The target is the uracil-DNA glycosylase inhibitor of Bacillus phage vB_BpuM-BpSp.

Target sequence: MKFNISIISFIFTMIHKNNKRKHNLKRKDNSLMYKNIEDLNKFASKILETEISFEESITFTPDEVEENIGEKPNRDKICHSTSLEDGRVIMLLTELEPNYTPWKLLELEEDGFKELYSKSI

Starting nanobody, numbered sequentially along the chain: QVQLVESGGGLVQAGGSLRLSCGASGTIFRIFEMGWYRQASGKQRELVASIMSSGRTNYADSVKGRFTISRDNAKNTVYLQMNSLKPEDTAVYYCKAIIFPGRKVKLYWGQGTQVTVSS

Folding the sequences together gives this model.
Amino acid sequence: MKFNISIISFIFTMIHKNNKRKHNLKRKDNSLMYKNIEDLNKFASKILETEISFEESITFTPDEVEENIGEKPNRDKICHSTSLEDGRVIMLLTELEPNYTPWKLLELEEDGFKELYSKSI
Amino acid sequence: QVQLVESGGGLVQAGGSLRLSCGASGTIFRIFEMGWYRQASGKQRELVASIMSSGRTNYADSVKGRFTISRDNAKNTVYLQMNSLKPEDTAVYYCKAIIFPGRKVKLYWGQGTQVTVSS
């Protein structure tokens, strides 16, 4: 009796924990999908706490990214850019299609960039 | 290298007009943005007007309806038409550009041109 209850409780816990992991992974995958420019606008707007609407996108090679920010990525990045009414210039580096995952959010300065966000490994 | 050269500043009476020009020269892949800032004596440099490669413009509230920014992409030149000038517009006007020389994003300033509006 005591042994049977312990086994059932362990099995129930493992099943429940596994289902939570699958559910959490599914939600993370949904929350990490960036399919269009509006998804990127929302991402940047949340971090900067102001409305951001990117206007220009330019693809950079890893060498070009390194020349700009001193860090060399493994593959091409897209730089999405806009200028705010106060003169600040905001640049968001993302992956390429189909999922434009944000990598770095930058504010242009006279001698480089201020990093506002960087994706963790 | 990229250089910005301003022209068109000077002395004008209140109510008058001036047209500033700023030409960008050098190795240029793409000009993202060009614009005008001004700095009055003892004050911080402030945005006057800017124009994006898309053609979208931005103006300081103090100049809306009086100043017009325009861009000649073939000449890599930006213009500021300043009408109905006031003594408060007296400042050094600086051209700013955000340019991609060989795809490195850089911010460039001109050396400035003085605008003086007499009352």
């Amino acid at each position: 009796m005591k042994f049977n209850i312990s086994i059932i409780s362990f099995i129930f816990t493992m099943i429940h924990k596994n289902n939570k992991r699958k559910h959490n992974l599914k939600r993370k995958d949904n929350s990490l999908m960036y399919k269009n420019i509006e998804d990127l606008n929302k991402f940047a707007s949340k971090i900067l706490e102001t409305e951001i609407s990117f206007e220009e996108s330019i693809t950079f090679t890893p060498d070009e990214v390194e020349e700009n920010i001193g860090e060399k990525p493994n593959r091409d990045k897209i730089c999405h850019s806009t200028s705010l009414e106060d003169g600040r210039v905001i640049m968001l580096l993302t992956e390429l299609e189909p999922n434009y995952t944000p990598w770095k959010l930058l504010e242009l300065e006279e001698d480089g960039f201020k990093e506002l966000y960087s994706k963790s490994i | 290298q990229v250089q910005l050269v301003e022209s068109g500043g000077g002395l004008v009476q209140a109510g008058g007009s001036l047209r500033l020009s700023c030409g960008a020269s050098g190795t240029i892949f793409r000009i993202f943005e060009m614009g005008w800032y001004r700095q009055a004596s003892g004050k911080q440099r402030e945005l006057v007007a800017s124009i994006m490669s898309s053609g979208r413009t931005n103006y300081a509230d103090s100049v809306k309806g009086r100043f017009t920014i325009s861009r000649d992409n073939a000449k890599n030149t930006v213009y500021l038409q300043m009408n109905s000038l006031k003594p408060e517009d007296t400042a050094v006007y600086y051209c700013k550009a955000i340019i991609f020389p060989g795809r490195k994003v850089k911010l460039y300033w001109g050396q400035g041109t003085q605008v003086t509006v007499s009352s």

All structures and effects on binding here are computed predictions, presumably reasonable guesses rather than measurements.

What happens if the binder takes Glu33 to Asn in CDR1, Met52 to Phe in CDR2 and Lys106 to Arg in CDR3?

Prediction: The design ranks far lower than the start and finds no reliable pose. Originally, Glu33 hydrogen-bonds to target Ser83, Met52 rests against target Glu55, Thr82 and Ser83, and Lys106 has no steady partner. No single replacement can be blamed.

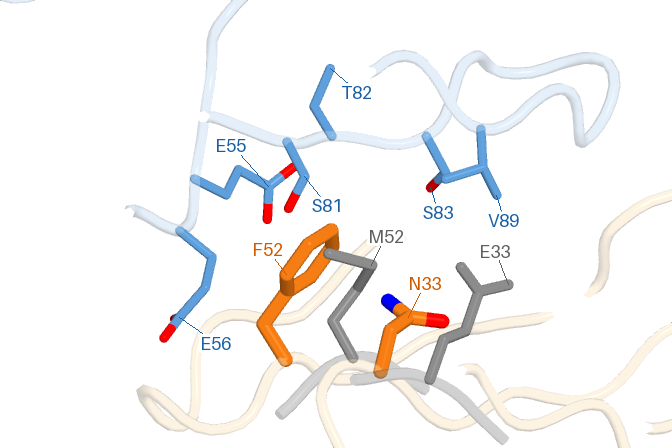
Met52 to Phe and Glu33 to Asn near target Glu55 and Ser83, with old side chains gray, new ones orange and target residues blue. Here and below, any dashes link polar atoms that lie close in one sampled model; a bond that most other predictions lack is treated as absent in the text.

What about Arg56 to Gln in CDR2, with Lys96 to Ile and Lys104 to Arg in CDR3?

Prediction: The modelled interaction gets much weaker, and its geometry is uncertain. Neutral Gln cannot reproduce Arg56's salt bridge to target Glu55, which may contribute. In the start, Lys96 only grazes target Gly87, while Lys104 bonds to the backbone of target Glu67.

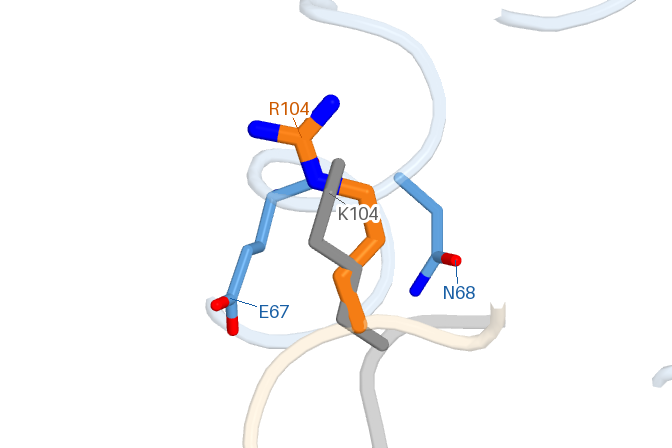
Lys104 to Arg, overlaid on the earlier pose, beside target Glu67 and Asn68.

How do Phe32 to Tyr in CDR1, Met52 to Ala and Arg103 to Lys in CDR3 fare?

Prediction: They rank far lower, with no dependable pose. Phe32 originally lies against target Glu56, Ser81 and Thr82, while Arg103 bonds to the backbone of target Thr59 and pairs with target Glu64. Lys keeps the charge but has fewer hydrogen-bonding options, and Ala offers less packing surface than Met.

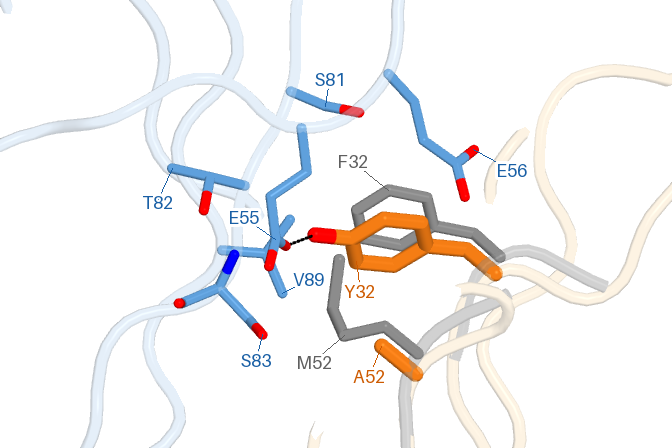
Phe32 to Tyr and Met52 to Ala near target Glu55, Glu56, Ser81 and Thr82.

What if Met52 to Phe accompanies Val105 to Tyr in CDR3?

Prediction: This step is predicted to be very harmful. Val105 originally nestles against the target's hydrophobic Met91, Leu108 and Phe113. Both replacements add bulk, but without a trustworthy pose the cause stays open.

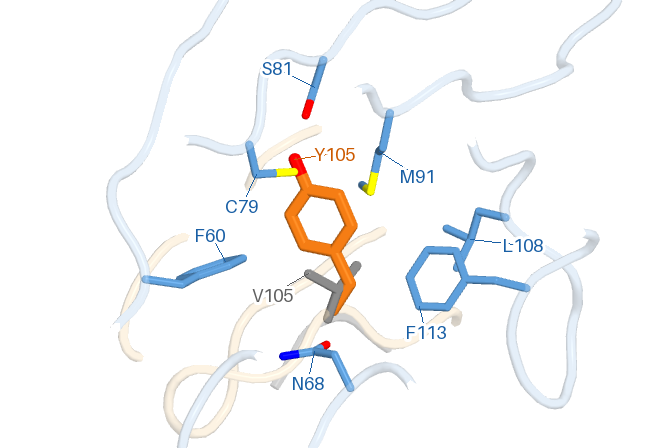
Val105 to Tyr, overlaid on the earlier pose, among target Met91, Leu108 and Phe113.

What comes of Arg56 to Gly, with Val105 to Ile and Leu107 to Val in CDR3?

Prediction: Predicted affinity decreases. Ile105 fits against target Phe60, Met91 and Leu108, and Val107 also meets that leucine. However, target Glu55 loses its salt bridge to binder Arg56 and its hydrogen bond to binder Ser54, which probably outweighs the packing.

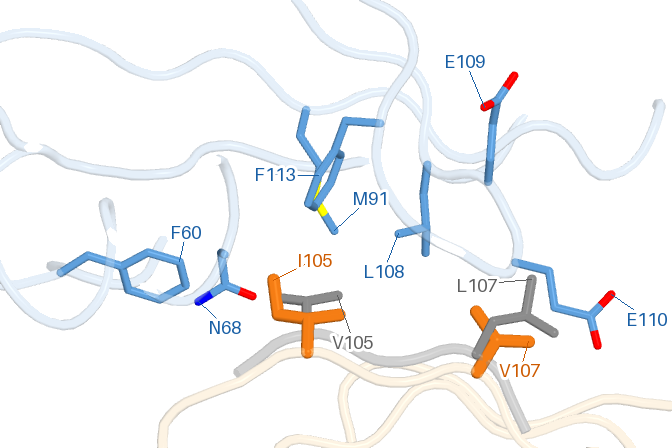
Val105 to Ile and Leu107 to Val near target Phe60, Met91 and Leu108.

How about Glu33 to Asp with Val105 to Tyr?

Prediction: The pair is predicted to weaken binding. Tyr105 gains a hydrogen bond to target Ser81 but gives up valine's contacts with target Leu108 and Phe113. The shorter Asp33 hardly reaches target Ser83. Either loss could matter.

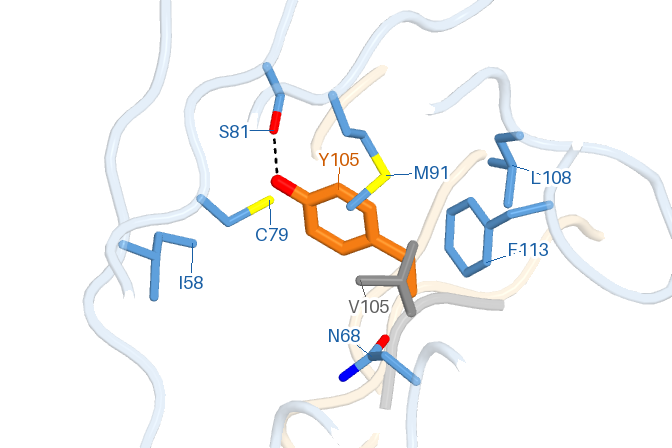
Val105 to Tyr near target Asn68, Ser81 and Met91.

What follows from Glu33 to Asn, Ser53 to Trp in CDR2 and Arg103 to Trp?

Prediction: The design ranks far lower and cannot be placed with confidence. Ser53 had hydrogen-bonded to target Glu56, and Arg103 had paired with target Glu64. Large neutral rings may be poor partners for these acids.

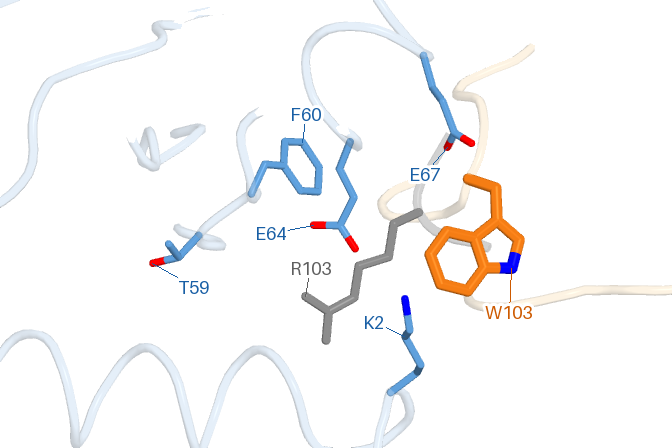
Arg103 to Trp with target Thr59, Phe60 and Glu64.

And Glu33 to Asp, Ile98 to Glu in CDR3 and Arg103 to Asp?

Prediction: Predicted affinity decreases sharply, and no convincing pose emerges. Ile98 originally touches the target's nonpolar Val89 and Leu108, where burying a charge is probably costly. Asp103 would also put a negative charge where the target presents Glu64.

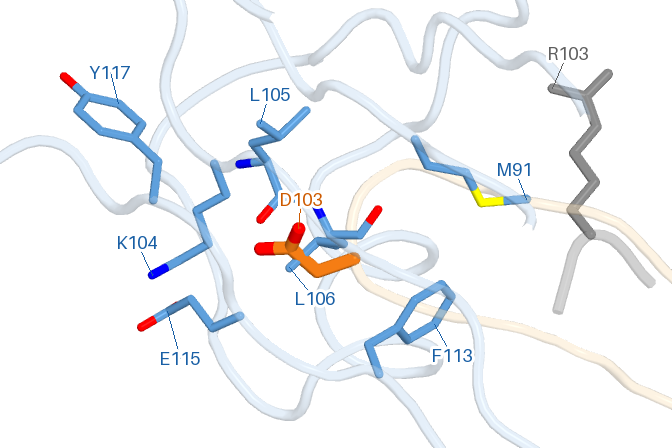
Arg103 to Asp, overlaid on the earlier pose, with target Met91, Phe113 and Glu115.

What do Ser54 to Asn in CDR2 and Leu107 to Phe do?

Prediction: They are predicted to be harmless, ranking about level with the start, and are not kept. Asn54 preserves the hydrogen bond to target Glu55. Phe107 covers target Leu108, Glu109 and Glu110, a patch leucine only brushed, yet the pair brings no clear gain.

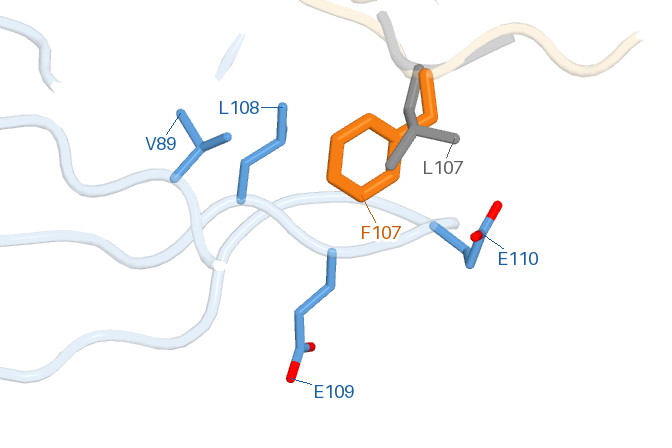
Leu107 to Phe beside target Leu108, Glu109 and Glu110.

What if Leu107 to Phe comes with Asn58 to Thr in CDR2?

Prediction: The ranking is essentially unchanged, so the start remains the best design so far. Thr58 touches target Glu85 as Asn did, and Phe107 again broadens its contact. Binder Lys104 loses its bond to the backbone of target Glu67.

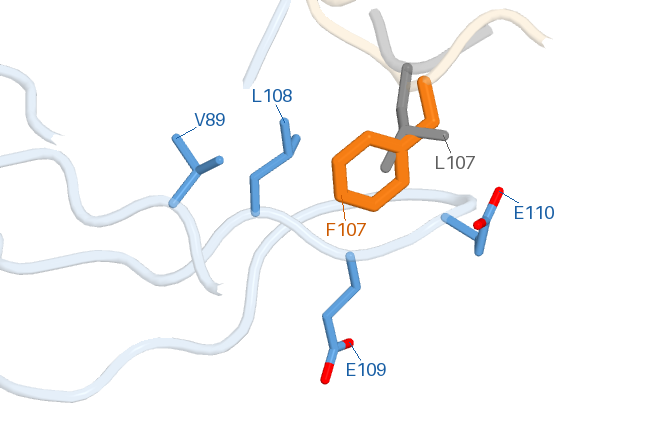
Leu107 to Phe with target Val89, Leu108, Glu109 and Glu110.

How does the binder respond to Glu33 to Asp and Ser53 to Asp?

Prediction: The modelled interaction gets weaker. Asp33 keeps the bond to target Ser83 here, but Asp53 trades a hydrogen bond with target Glu56 for likely repulsion. Binder Lys104 again loses its hydrogen bond.

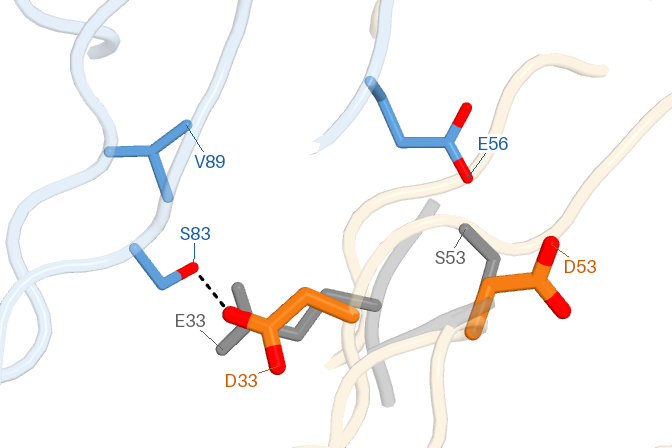
Glu33 to Asp and Ser53 to Asp near target Glu56 and Ser83.

What is the effect of Ser53 to Gln with Lys104 to Glu?

Prediction: This step is predicted to be harmful. Hydrogen bonds to target Glu56 and Glu67, respectively, dwindle to glancing contacts. Gln may be too long for its site, and Glu may be unwelcome beside another acid.

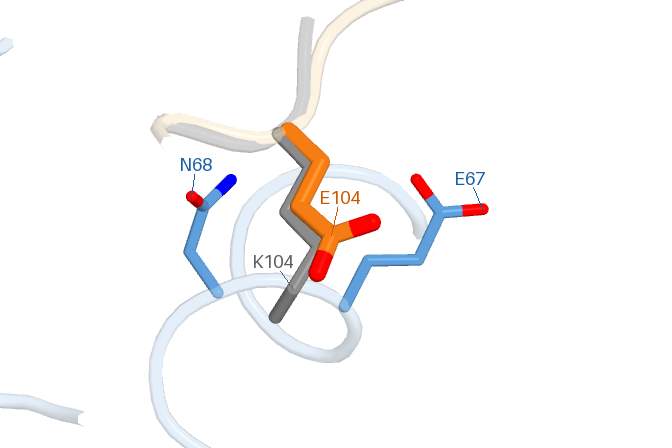
Lys104 to Glu beside target Glu67 and Asn68.

Where do Ser53 to Asn and Arg56 to Ser leave the design?

Prediction: It ranks lower. Asn53 still bonds to target Glu56, and Ser56 bonds to target Glu55. Arginine's salt bridge and its bond to the backbone of target Ser83 disappear, plausibly the main cost, though binder Lys104's hydrogen bond goes too.

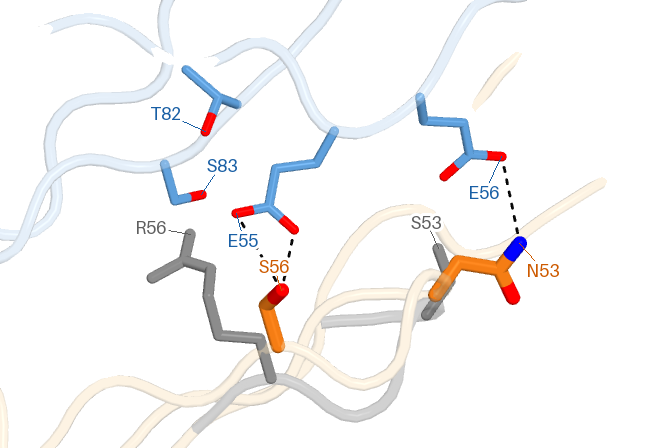
Arg56 to Ser and Ser53 to Asn near target Glu55, Glu56 and Ser83.

What happens when Met52 to Phe is paired with Asn58 to Thr?

Prediction: The pair is predicted to strengthen binding, and both replacements enter the best design so far. The pose shifts: Phe52 lies against target Glu55 and Glu56, while Thr58 leaves target Glu85. Binder Phe32 gains target Ile58, and binder Tyr37 meets target Asp86 and Gly87, although binder Arg30 and Ser54 lose their polar links.

The new seating may explain the gain. Each replacement has appeared before without improvement, so context seems to matter.

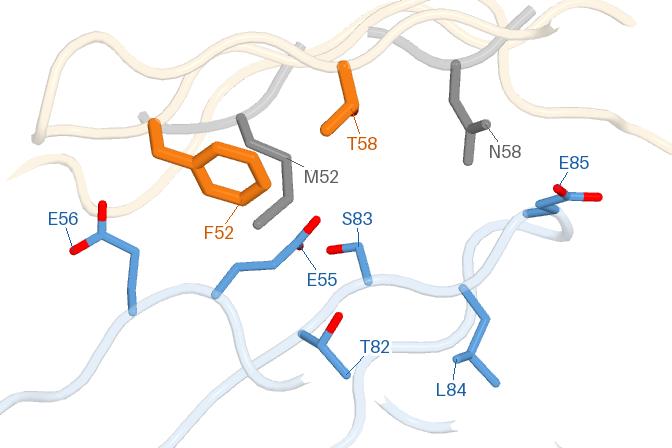
Met52 to Phe and Asn58 to Thr near target Glu55, Glu56 and Glu85.

On this new background, what about Phe100 to Leu, Val105 to Tyr and Leu107 to Phe, all in CDR3?

Prediction: Predicted affinity increases, and all three are carried forward. The pose shifts again. Where Val105 packed only against target Leu108, Tyr105 also reaches target Phe60 and Met91. Leu100 keeps target Phe60 but releases Ile58, and Phe107 keeps target Leu108 through Glu110 but releases Val89. Binder Arg30 regains its salt bridge to target Glu56.

The smaller Leu100 may make room for Tyr105, which earlier appeared only in lower-ranking designs, but no variant isolates this.

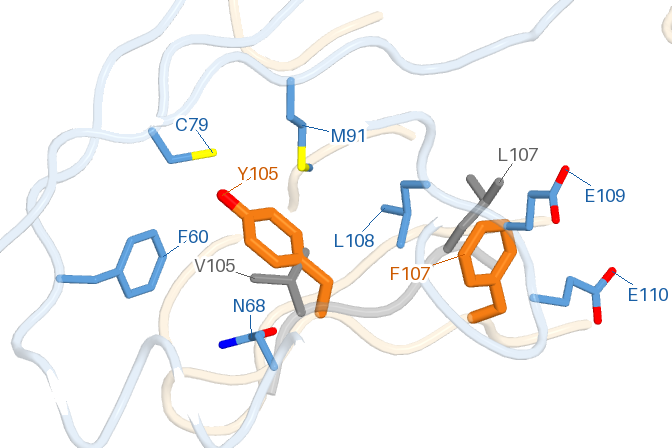
Val105 to Tyr and Leu107 to Phe near target Phe60, Met91, Leu108 and Glu110.

How do Arg56 to His and Phe107 to Met compare with the best design so far?

Prediction: They rank far lower and are dropped. His56 hydrogen-bonds to target Glu55 but lacks arginine's salt bridge and its bonds to target Thr82 and Ser83. Met107 holds only target Leu108. Both patches thin out, apparently beyond what new packing elsewhere can offset.

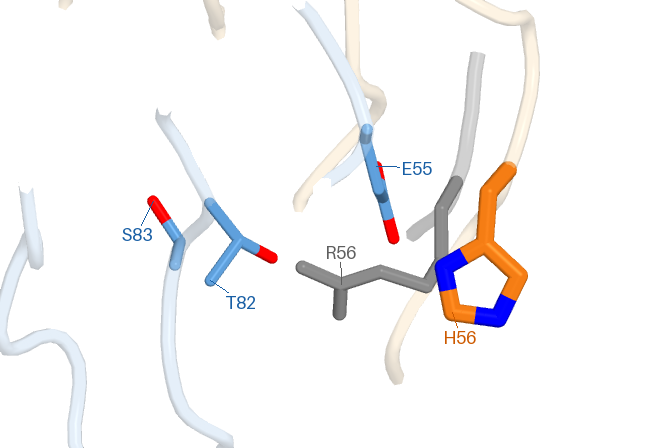
Arg56 to His beside target Glu55, Thr82 and Ser83.

What results from Phe32 to Tyr with Leu100 to Ile?

Prediction: The modelled interaction gets much weaker, and neither is kept. Tyr32 hydrogen-bonds to target Ser81 but abandons phenylalanine's contacts with target Val89 and Met91. Ile100 loses target Phe60 and merely skims target Ile58. Lost hydrophobic packing is a likely cause.

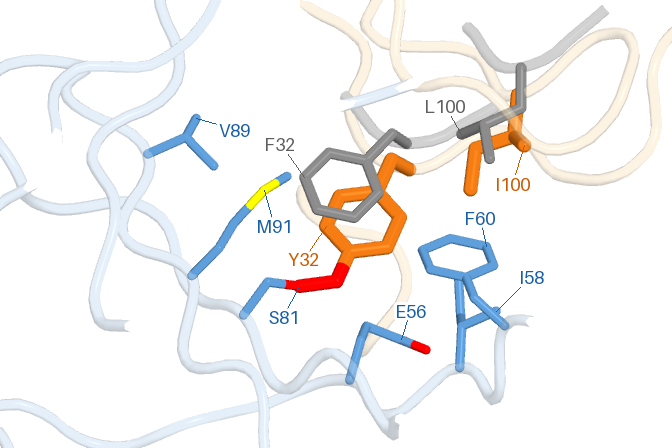
Phe32 to Tyr and Leu100 to Ile near target Phe60, Ser81, Val89 and Met91.

Which design is best overall?

It carries Met52 to Phe, Asn58 to Thr, Phe100 to Leu, Val105 to Tyr and Leu107 to Phe. It ranks far higher than the start, with a confidently predicted interface.

Final sequence: QVQLVESGGGLVQAGGSLRLSCGASGTIFRIFEMGWYRQASGKQRELVASIFSSGRTTYADSVKGRFTISRDNAKNTVYLQMNSLKPEDTAVYYCKAIILPGRKYKFYWGQGTQVTVSS

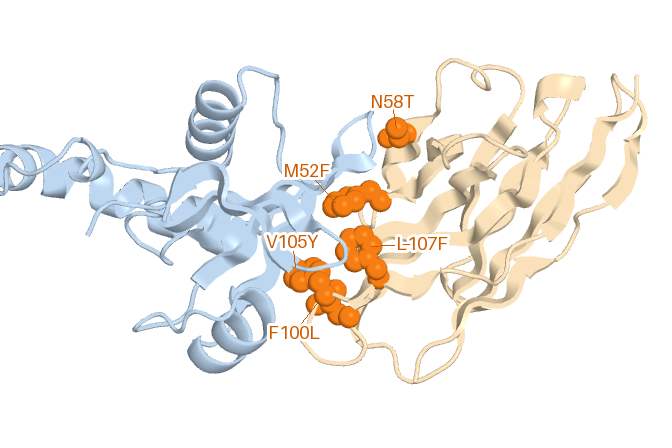
The whole final complex, with the target pale blue, the binder pale orange and side chains that differ from the start as orange spheres.

What does this target want from a binder?

The predictions favor long, positive side chains facing the target's acids: binder Arg56 and Arg30 at the strand residues Glu55 and Glu56, and binder Arg103 at the helical Glu64. Small, neutral hydrogen-bond donors at binder positions 53 and 54 support them.

They also favor closely fitted hydrophobic packing, with binder Phe32, Ile98, Leu100, Tyr105 and Phe107 covering target Phe60, Val89, Met91 and Leu108, and binder Phe52 lying over target Glu55, Thr82 and Ser83. The gains come from combinations that shift the pose, so the individual replacements may not transfer alone.

The predictions disfavor designs that give up binder Arg56 or Arg103, replace Glu33, put Tyr at 32, or add acids at 53, 98, 103 or 104. Each of these warnings rests on replacements made alongside others.